A helical surface that mixes methionines and aliphatic side chains with amides, histidines and an arginine poses a double problem: a binder must cover the nonpolar groups without leaving the polar ones stripped of water and unpaired. Here that surface belonged to the cellobiose-specific IIA component of a Loigolactobacillus PTS system, and the binder was a helical minibinder of 66 residues. All structures and binding outcomes were computed predictions, not measurements.

Target sequence: MVEHNANQVMAIMVNSTQAHRLLAAAIQAAKRTEFKAAQQKITAADQALAKARQAQTALLTKEAQGHPVHLTLLLIHAQDHLMSTTAYCETTKEIVALYQKLTLVTSEKKG

Starting binder: ESKMAKNTKQLITTLEDMGKPEFIPIISKLKEVVIEFENVPPGDKEGYDKIVKKAERVALELAALI

A model of the two together, with the target as the first chain:
């Protein structure tokens, strides 16, 4: 192996998976019109994704310094999971905004 | 506590919160890994590296599910 990187790979996996869970929960909160809770979950998901990107940056920095990391399917999957969850995060923000607009329209009609 | 043990504990909590039955065997194996990290003697690099490899094999099983 060129470089041992298990800790960083696991950090990417853990934090991306946590973010994905939080984003799914944010959509469920928005369906229940719990928009403060939805936003808190999105904020926590962004923080988890930032931690996953910090672990990714550590690997990129090692390669830039001439110490490339050994590519494994686990590393490739972790990277794919991070990118997929990042896109899901942006989509979740739009979904929550749509539920907010729907709720505003319905409440203005009643009020 | 090693960074690997901390990450493994965080993964267990995340998977438990998701509540999917297909994660139950994964969670059980990760809990074994945590116990092994907690019991490896300081300075036992060979023992530590074996536990890391076990954690990676379990993470690969998880990767097939997510």
């Amino acid at each position: 192996m060129v470089e041992h990187n298990a800790n960083q790979v696991m950090a990417i996996m853990v934090n991306s998976t946590q973010a994905h869970r939080l984003l799914a929960a944010a959509i469920q909160a928005a369906k229940r019109t719990e928009f403060k809770a939805a936003q808190q979950k999105i904020t926590a998901a962004d923080q988890a994704l930032a931690k996953a990107r910090q672990a990714q940056t550590a690997l990129l920095t090692k390669e830039a310094q001439g110490h490339p990391v050994h590519l494994t399917l686990l590393l490739i999957h972790a990277q794919d999971h991070l990118m997929s969850t990042t896109a899901y995060c942006e989509t979740t923000k739009e979904i929550v905004a749509l539920y907010q607009k729907l709720t505003l329209v319905t409440s203005e009609k009643k009020g | 506590e090693s960074k690997m043990a901390k990450n493994t504990k965080q993964l267990i909590t995340t998977l438990e919160d998701m509540g999917k039955p297909e994660f139950i065997p994964i969670i059980s194996k990760l809990k074994e890994v945590v116990i092994e990290f907690e019991n490896v003697p300081p300075g036992d690099k060979e023992g530590y590296d074996k536990i890391v490899k076990k954690a990676e094999r379990v993470a690969l099983e998880l990767a097939a599910l997510i």

Each mutant was made from the parent, meaning the best design so far, and all substitutions were in the binder.

## Mutant 1

The first substitution was N to E at position 7, in helix 1, where the asparagine had hydrogen-bonded to target N7, including its backbone. The complex was predicted to form more readily, and this mutant became the parent. The glutamate kept a hydrogen bond to target N7 while the binder shifted, bringing its L11 against target M10 and A11. The gain may have owed more to this repacking than to the charge.

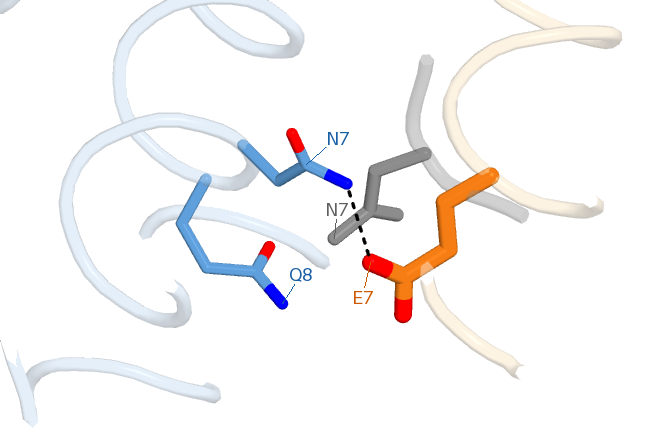
N to E at position 7 near target N7 and Q8, with the old binder laid onto the new pose (old side chain gray, new orange, target residues blue). Each close-up shows one of several predicted models, with close polar atoms joined by dashes; the description keeps to bonds found in a majority of the models.

## Mutant 2

L to I at position 15 was paired with I to K at position 66; the leucine had touched target V14, and the terminal isoleucine target M13 and H81. Predicted affinity fell sharply. Binder I15 still met target V14, but binder K66 exchanged the packing for a backbone hydrogen bond to target R21. Binder K20 also came near that arginine, so repulsion may have compounded the lost packing.

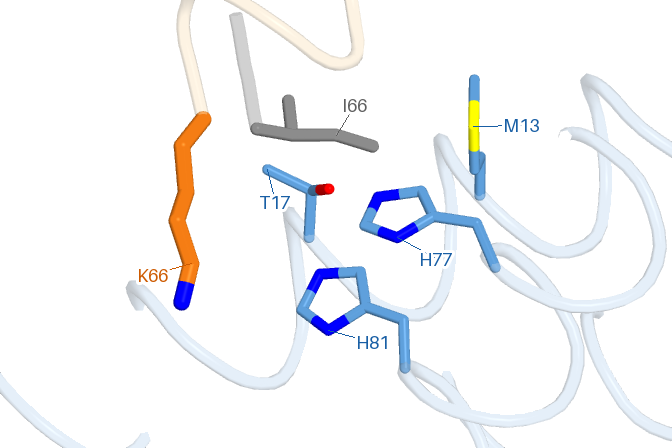
I to K at position 66, with target M13, T17, H77 and H81.

## Mutant 3

P to G at position 25, in helix 2 and without steady target contact, accompanied A to V at position 59, which lay against target M10 from helix 3. The pair yielded a far looser binder in the prediction, with no reliable placement on the target. Crowding by valine or added flexibility from glycine could have been responsible.

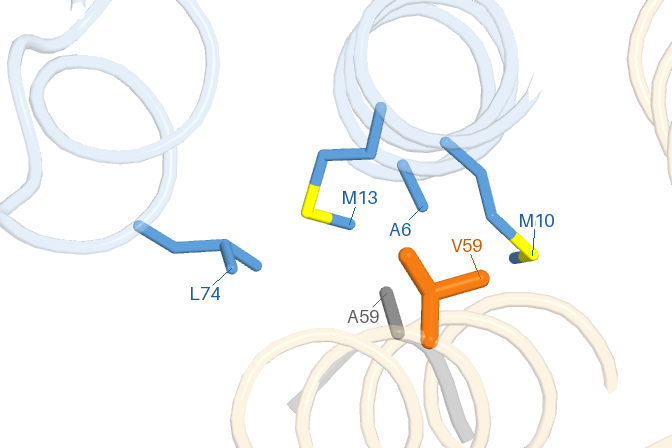
A to V at position 59, laid onto the parent's pose, with target A6, M10, M13 and L74.

## Mutant 4

This mutant combined T to S at position 13, P to G at position 25 and E to V at position 56. Of the old residues, only the glutamate had reached the target, grazing its A6. The complex was predicted to form far less readily. The valine met target A6 and V9, but the binder shifted and its L11 left target M10 and A11, possibly a poor exchange.

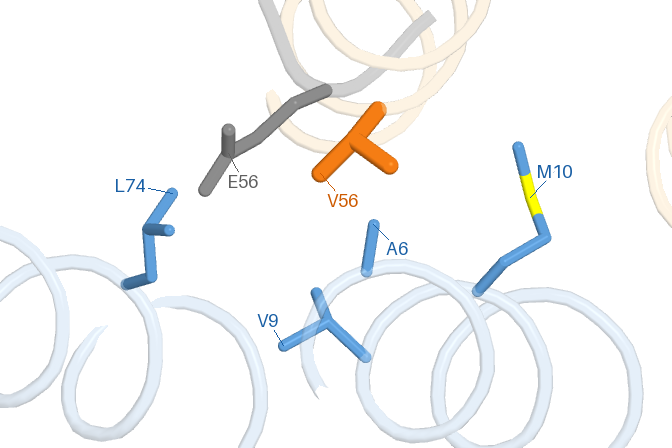
E to V at position 56, with the old binder laid onto the new pose beside target A6, V9, M10 and L74.

## Mutant 5

D to N at position 49 neutralized a helix 3 residue that had no persistent target contact. Predicted affinity held about steady, and the parent was retained. The asparagine only brushed target M1, which suggested a peripheral position.

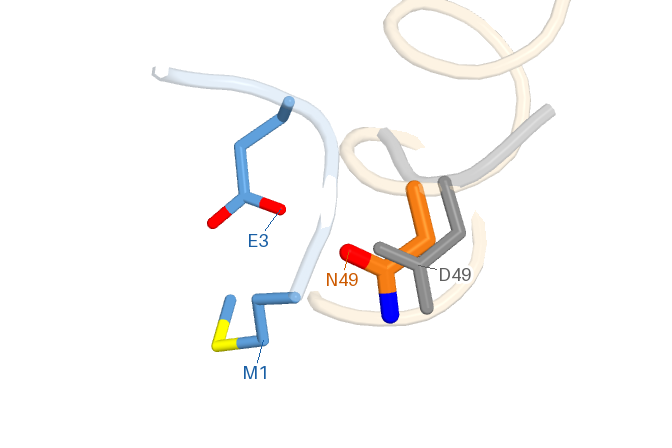
D to N at position 49, with target M1 and E3.

## Mutant 6

K to E at position 3 and E to L at position 7 were combined with D to N at position 49. Only position 7 had steadily engaged the target, at its N7. Together they yielded a tighter predicted binder, and all three were carried forward. In a shifted pose, binder L7 covered target M10, A11 and V14, binder E3 took over contact with target N7, and binder N49 grazed target E3. Burial of leucine on a nonpolar patch was a plausible cause, although this mutant did not isolate it.

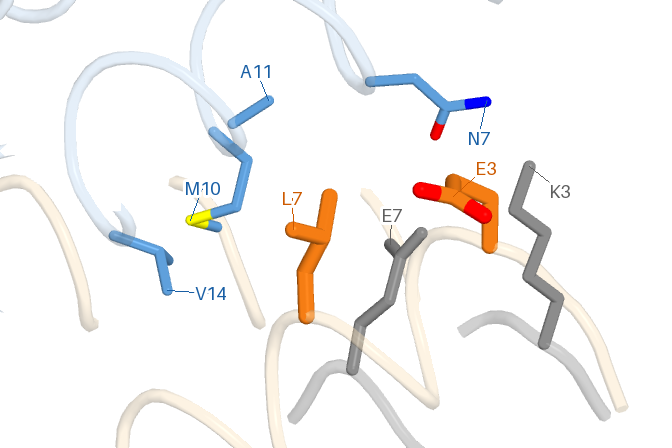
E to L at position 7 and K to E at position 3, with the old binder laid onto the new pose beside target N7, M10, A11 and V14.

## Mutant 7

T to H at position 14 replaced a helix 1 threonine nestled among target T17, Q18 and R21. The complex was expected to form much less readily. Histidine reached only target Q18, and binder Q10 lost its contact with target V14 and its hydrogen bond to target N15. The ring was probably too large for the space.

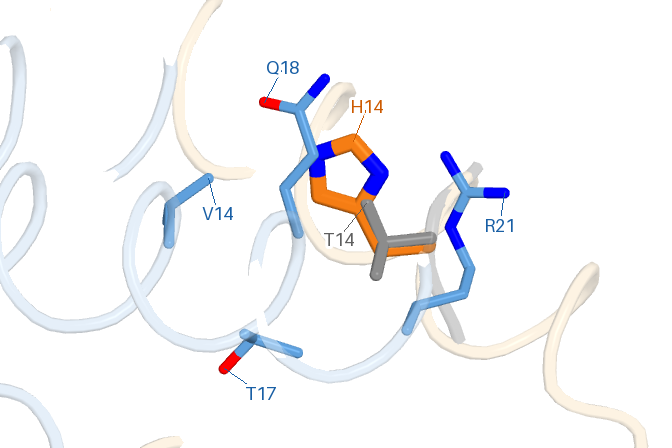
T to H at position 14, with target V14, T17, Q18 and R21.

## Mutant 8

Helix 3 received N to L at position 49, A to E at position 59 and L to Y at position 60. The asparagine had grazed target E3, the alanine had met target M10 and L74, and the leucine target L73 and L74. Computed affinity fell steeply, and no dependable pose emerged. A carboxylate or a bulky phenol may have suited this nonpolar patch poorly.

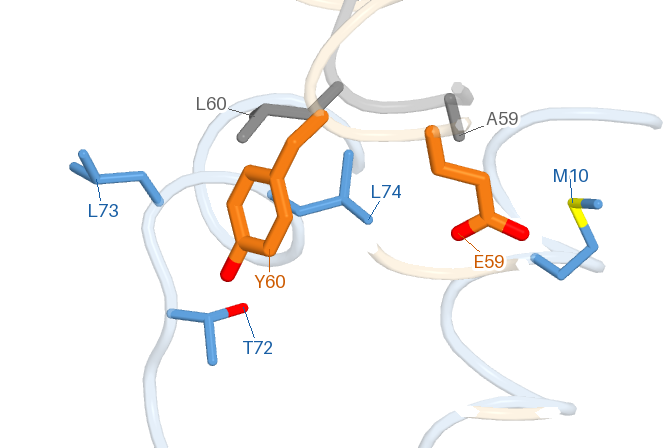
A to E at position 59 and L to Y at position 60, with target M10, T72, L73 and L74.

## Mutant 9

E to D at position 3 and E to K at position 56 altered residues resting on target N7 and L74, respectively. They yielded a much looser modelled binder. Lysine kept the contact with target L74, but aspartate scarcely reached target N7, and binder Q10 lost target V14 and N15. Either the shortening or the charge reversal could have unsettled the interface.

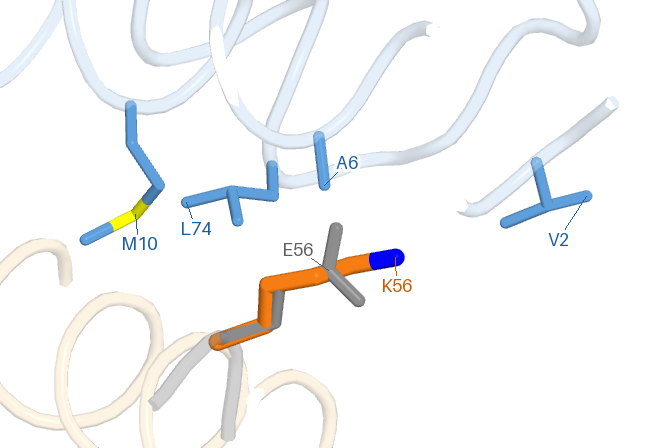
E to K at position 56, with target V2, A6, M10 and L74.

## Mutant 10

E to W at position 3, next to target N7, came with L to S at position 60, which had covered target L73 and L74. The complex was predicted to form far less readily, and its geometry was uncertain. Serine presumably gave up nonpolar packing, though the bulk of tryptophan may also have mattered.

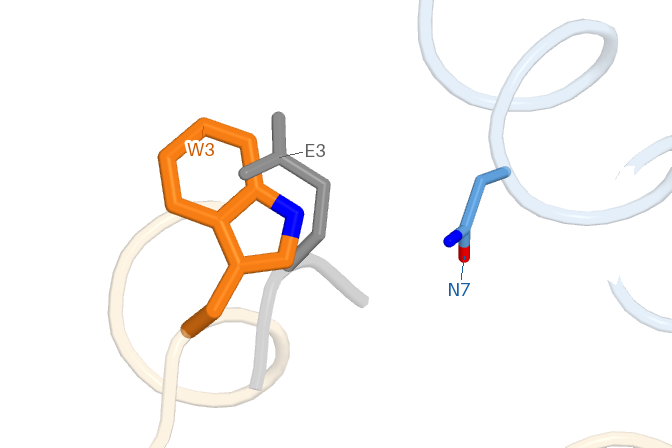
E to W at position 3, laid onto the parent's pose, with target N7.

## Mutant 11

T to S at position 14 removed one methyl group from the residue contacting target T17, Q18 and R21. Predicted affinity fell. Serine only skimmed all three, and together with the histidine result this suggested a space closely matched to threonine.

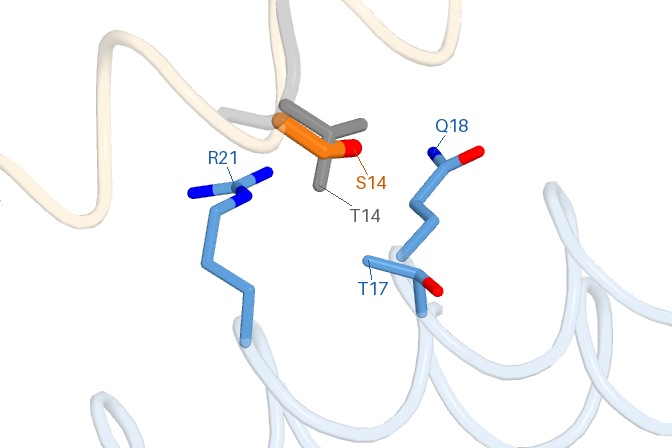
T to S at position 14, with target T17, Q18 and R21.

## Mutant 12

E to F at position 56 replaced the glutamate lying against target L74. It yielded a looser predicted binder, even though the ring touched target A6, V9 and M10 as well as L74. The contacts did not explain the loss.

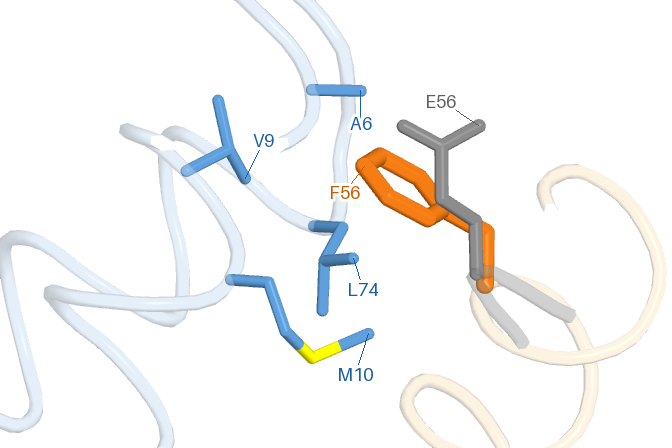
E to F at position 56, with target A6, V9, M10 and L74.

## Mutant 13

T to V at position 8, which lacked steady target contact, was joined by I to Q at position 66, which had rested on target M13 and H81. The complex was predicted to form more readily, and both substitutions entered the parent. The glutamine lay against target H77 and hydrogen-bonded to it, while the valine remained off the interface. Pairing an amide with histidine may have helped, but an indirect effect of valine could not be excluded.

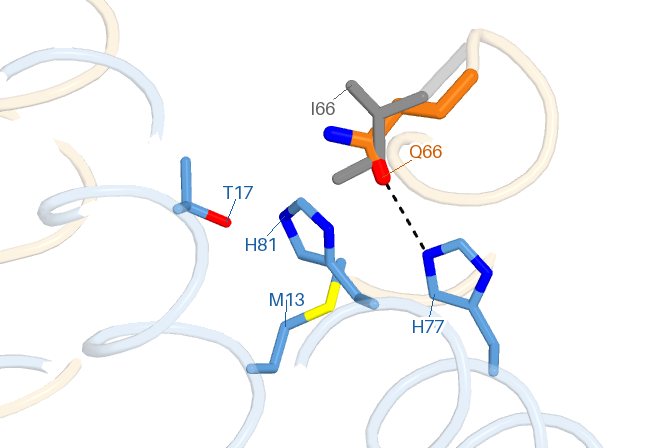
I to Q at position 66, with target M13, T17, H77 and H81.

## Mutant 14

L to Y at position 7 was paired with A to L at position 55; the leucine had covered target M10, A11 and V14, and the alanine had grazed target M10. Modelled affinity dropped sharply. Binder L55 settled against target M10, but tyrosine retained only target A11, and binder E3, Q10 and L11 each lost a contact. The ring may have disturbed the seating of helix 1.

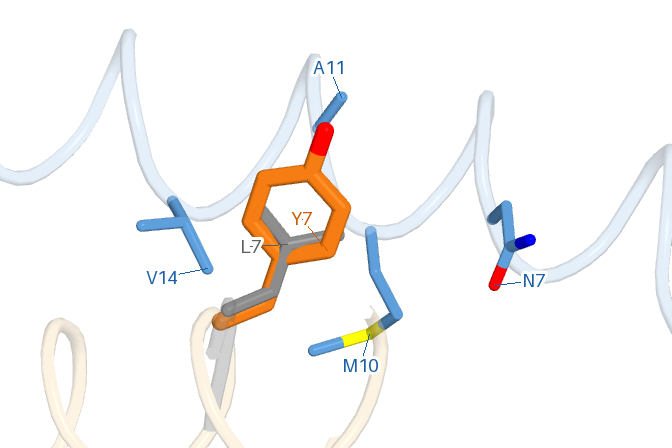
L to Y at position 7, with target N7, M10, A11 and V14.

## Mutant 15

L to Y at position 7, on the same patch, recurred with N to E at position 49, which had brushed target V2 and E3, and E to F at position 56, beside target L74. These yielded a far looser binder in the prediction. Tyrosine met target N7, M10 and A11 but missed V14. Phenylalanine spread over target V2, A6, V9, M10 and L74, while binder A59 lost target M10. The rings perhaps displaced better-fitting contacts.

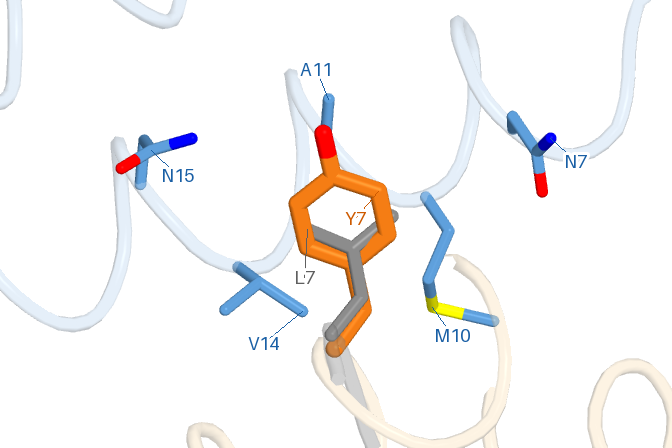
L to Y at position 7, with target N7, M10, A11, V14 and N15.

## Mutant 16

D to W at position 17, against target R21, accompanied N to L at position 49, near target V2 and E3. The complex was expected to form less readily. Tryptophan still touched target R21, whereas leucine found no steady partner. Removing a negative charge beside the arginine was one possible cost.

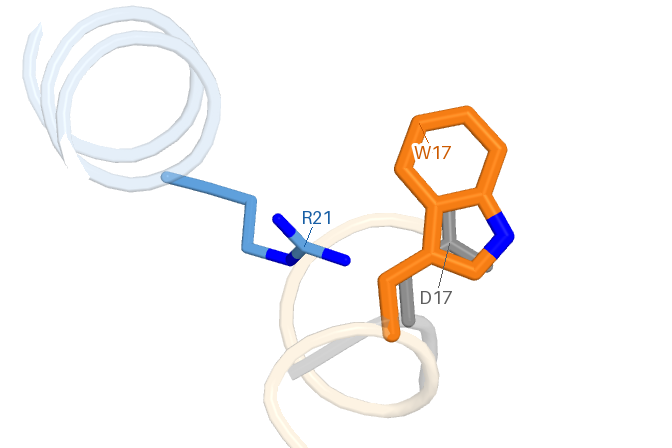
D to W at position 17, with target R21.

## Mutant 17

L to E at position 7 and A to E at position 59 changed residues that together had covered target M10, A11, V14 and L74. Predicted affinity fell greatly, and the binder could not be reliably positioned. Glutamate had been acceptable at position 7 in an earlier pose, but here it replaced leucine's packing, and two carboxylates near target M10 were probably costly to bury.

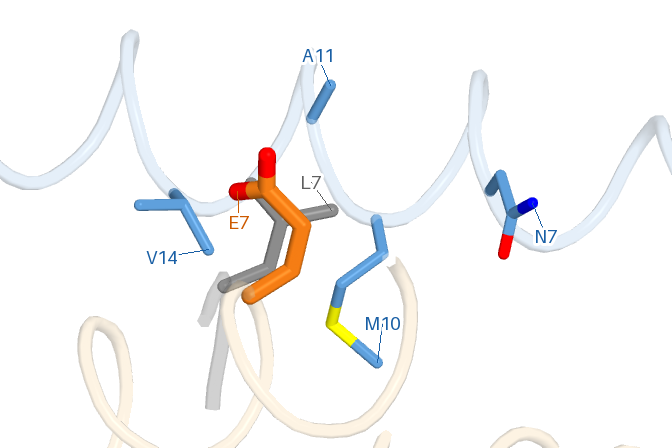
L to E at position 7, with target N7, M10, A11 and V14.

## Mutant 18

L to V at position 7 shortened the side chain spanning target M10, A11 and V14. This alone yielded a much looser predicted binder. Valine kept target M10 and V14 but missed A11, and binder Y48 and Q66 lost packing elsewhere. Hydrophobicity was apparently insufficient without leucine's reach or its stronger preference for a helix.

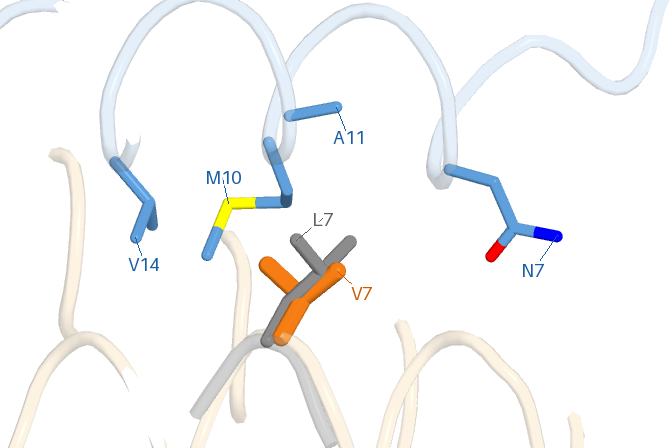
L to V at position 7, with target N7, M10, A11 and V14.

## Mutant 19

This mutant carried L to M at position 15, A to Q at position 59 and L to M at position 60. The first site had grazed target T17, the second had met target M10 and L74, and the third target L74. The complex was predicted to form far less readily, with no well-defined pose. Every enlargement of binder A59 had ended this way, suggesting limited room, although none was tested alone.

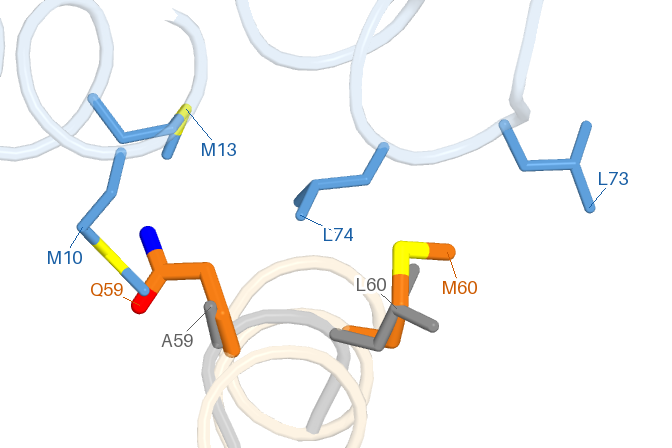
A to Q at position 59 and L to M at position 60, with target M10, M13, L73 and L74.

## The resulting design

Mutant 13 was the best design overall, with a confidently modelled interface and far better predicted binding than the starting binder. It differed from the start in carrying E3, L7, V8, N49 and Q66.

Final binder: ESEMAKLVKQLITTLEDMGKPEFIPIISKLKEVVIEFENVPPGDKEGYNKIVKKAERVALELAALQ

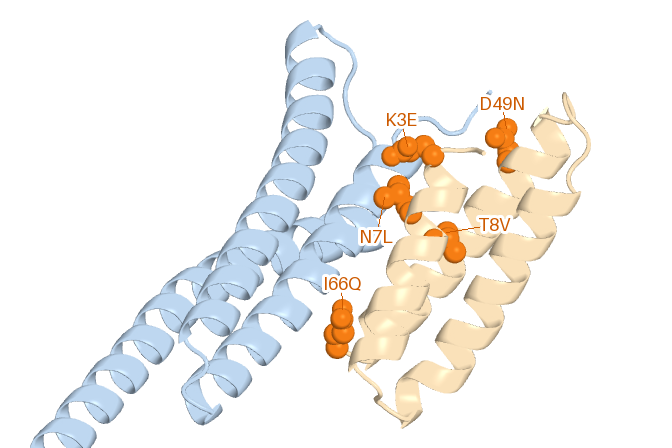
The final complex, with the target pale blue, the binder pale orange and side chains that differ from the start as orange spheres.

The predictions favored side chains sized closely to the target surface. The clearest preferences lay in helix 1: leucine at position 7 across target M10, A11 and V14, and threonine at position 14 among target T17, Q18 and R21. Around them, binder M4 and L11 supplied nonpolar packing, and binder Q10 hydrogen-bonded to target N15 and Q18. Acidic residues at positions 3 and 17 sat beside target N7 and R21, though their support came only from combined substitutions.

In helix 3 and the terminus, the predictions favored glutamate at position 56 and, less certainly, a small alanine at 59 against target M10 and L74, leucine at 60 on target L74, and a hydrogen-bonding glutamine at 66 beside target H77. They disfavored rings or shorter side chains at positions 7 and 14, and larger or charged ones at 59. Added hydrophobic contact, as phenylalanine at position 56 showed, did not by itself improve predicted binding.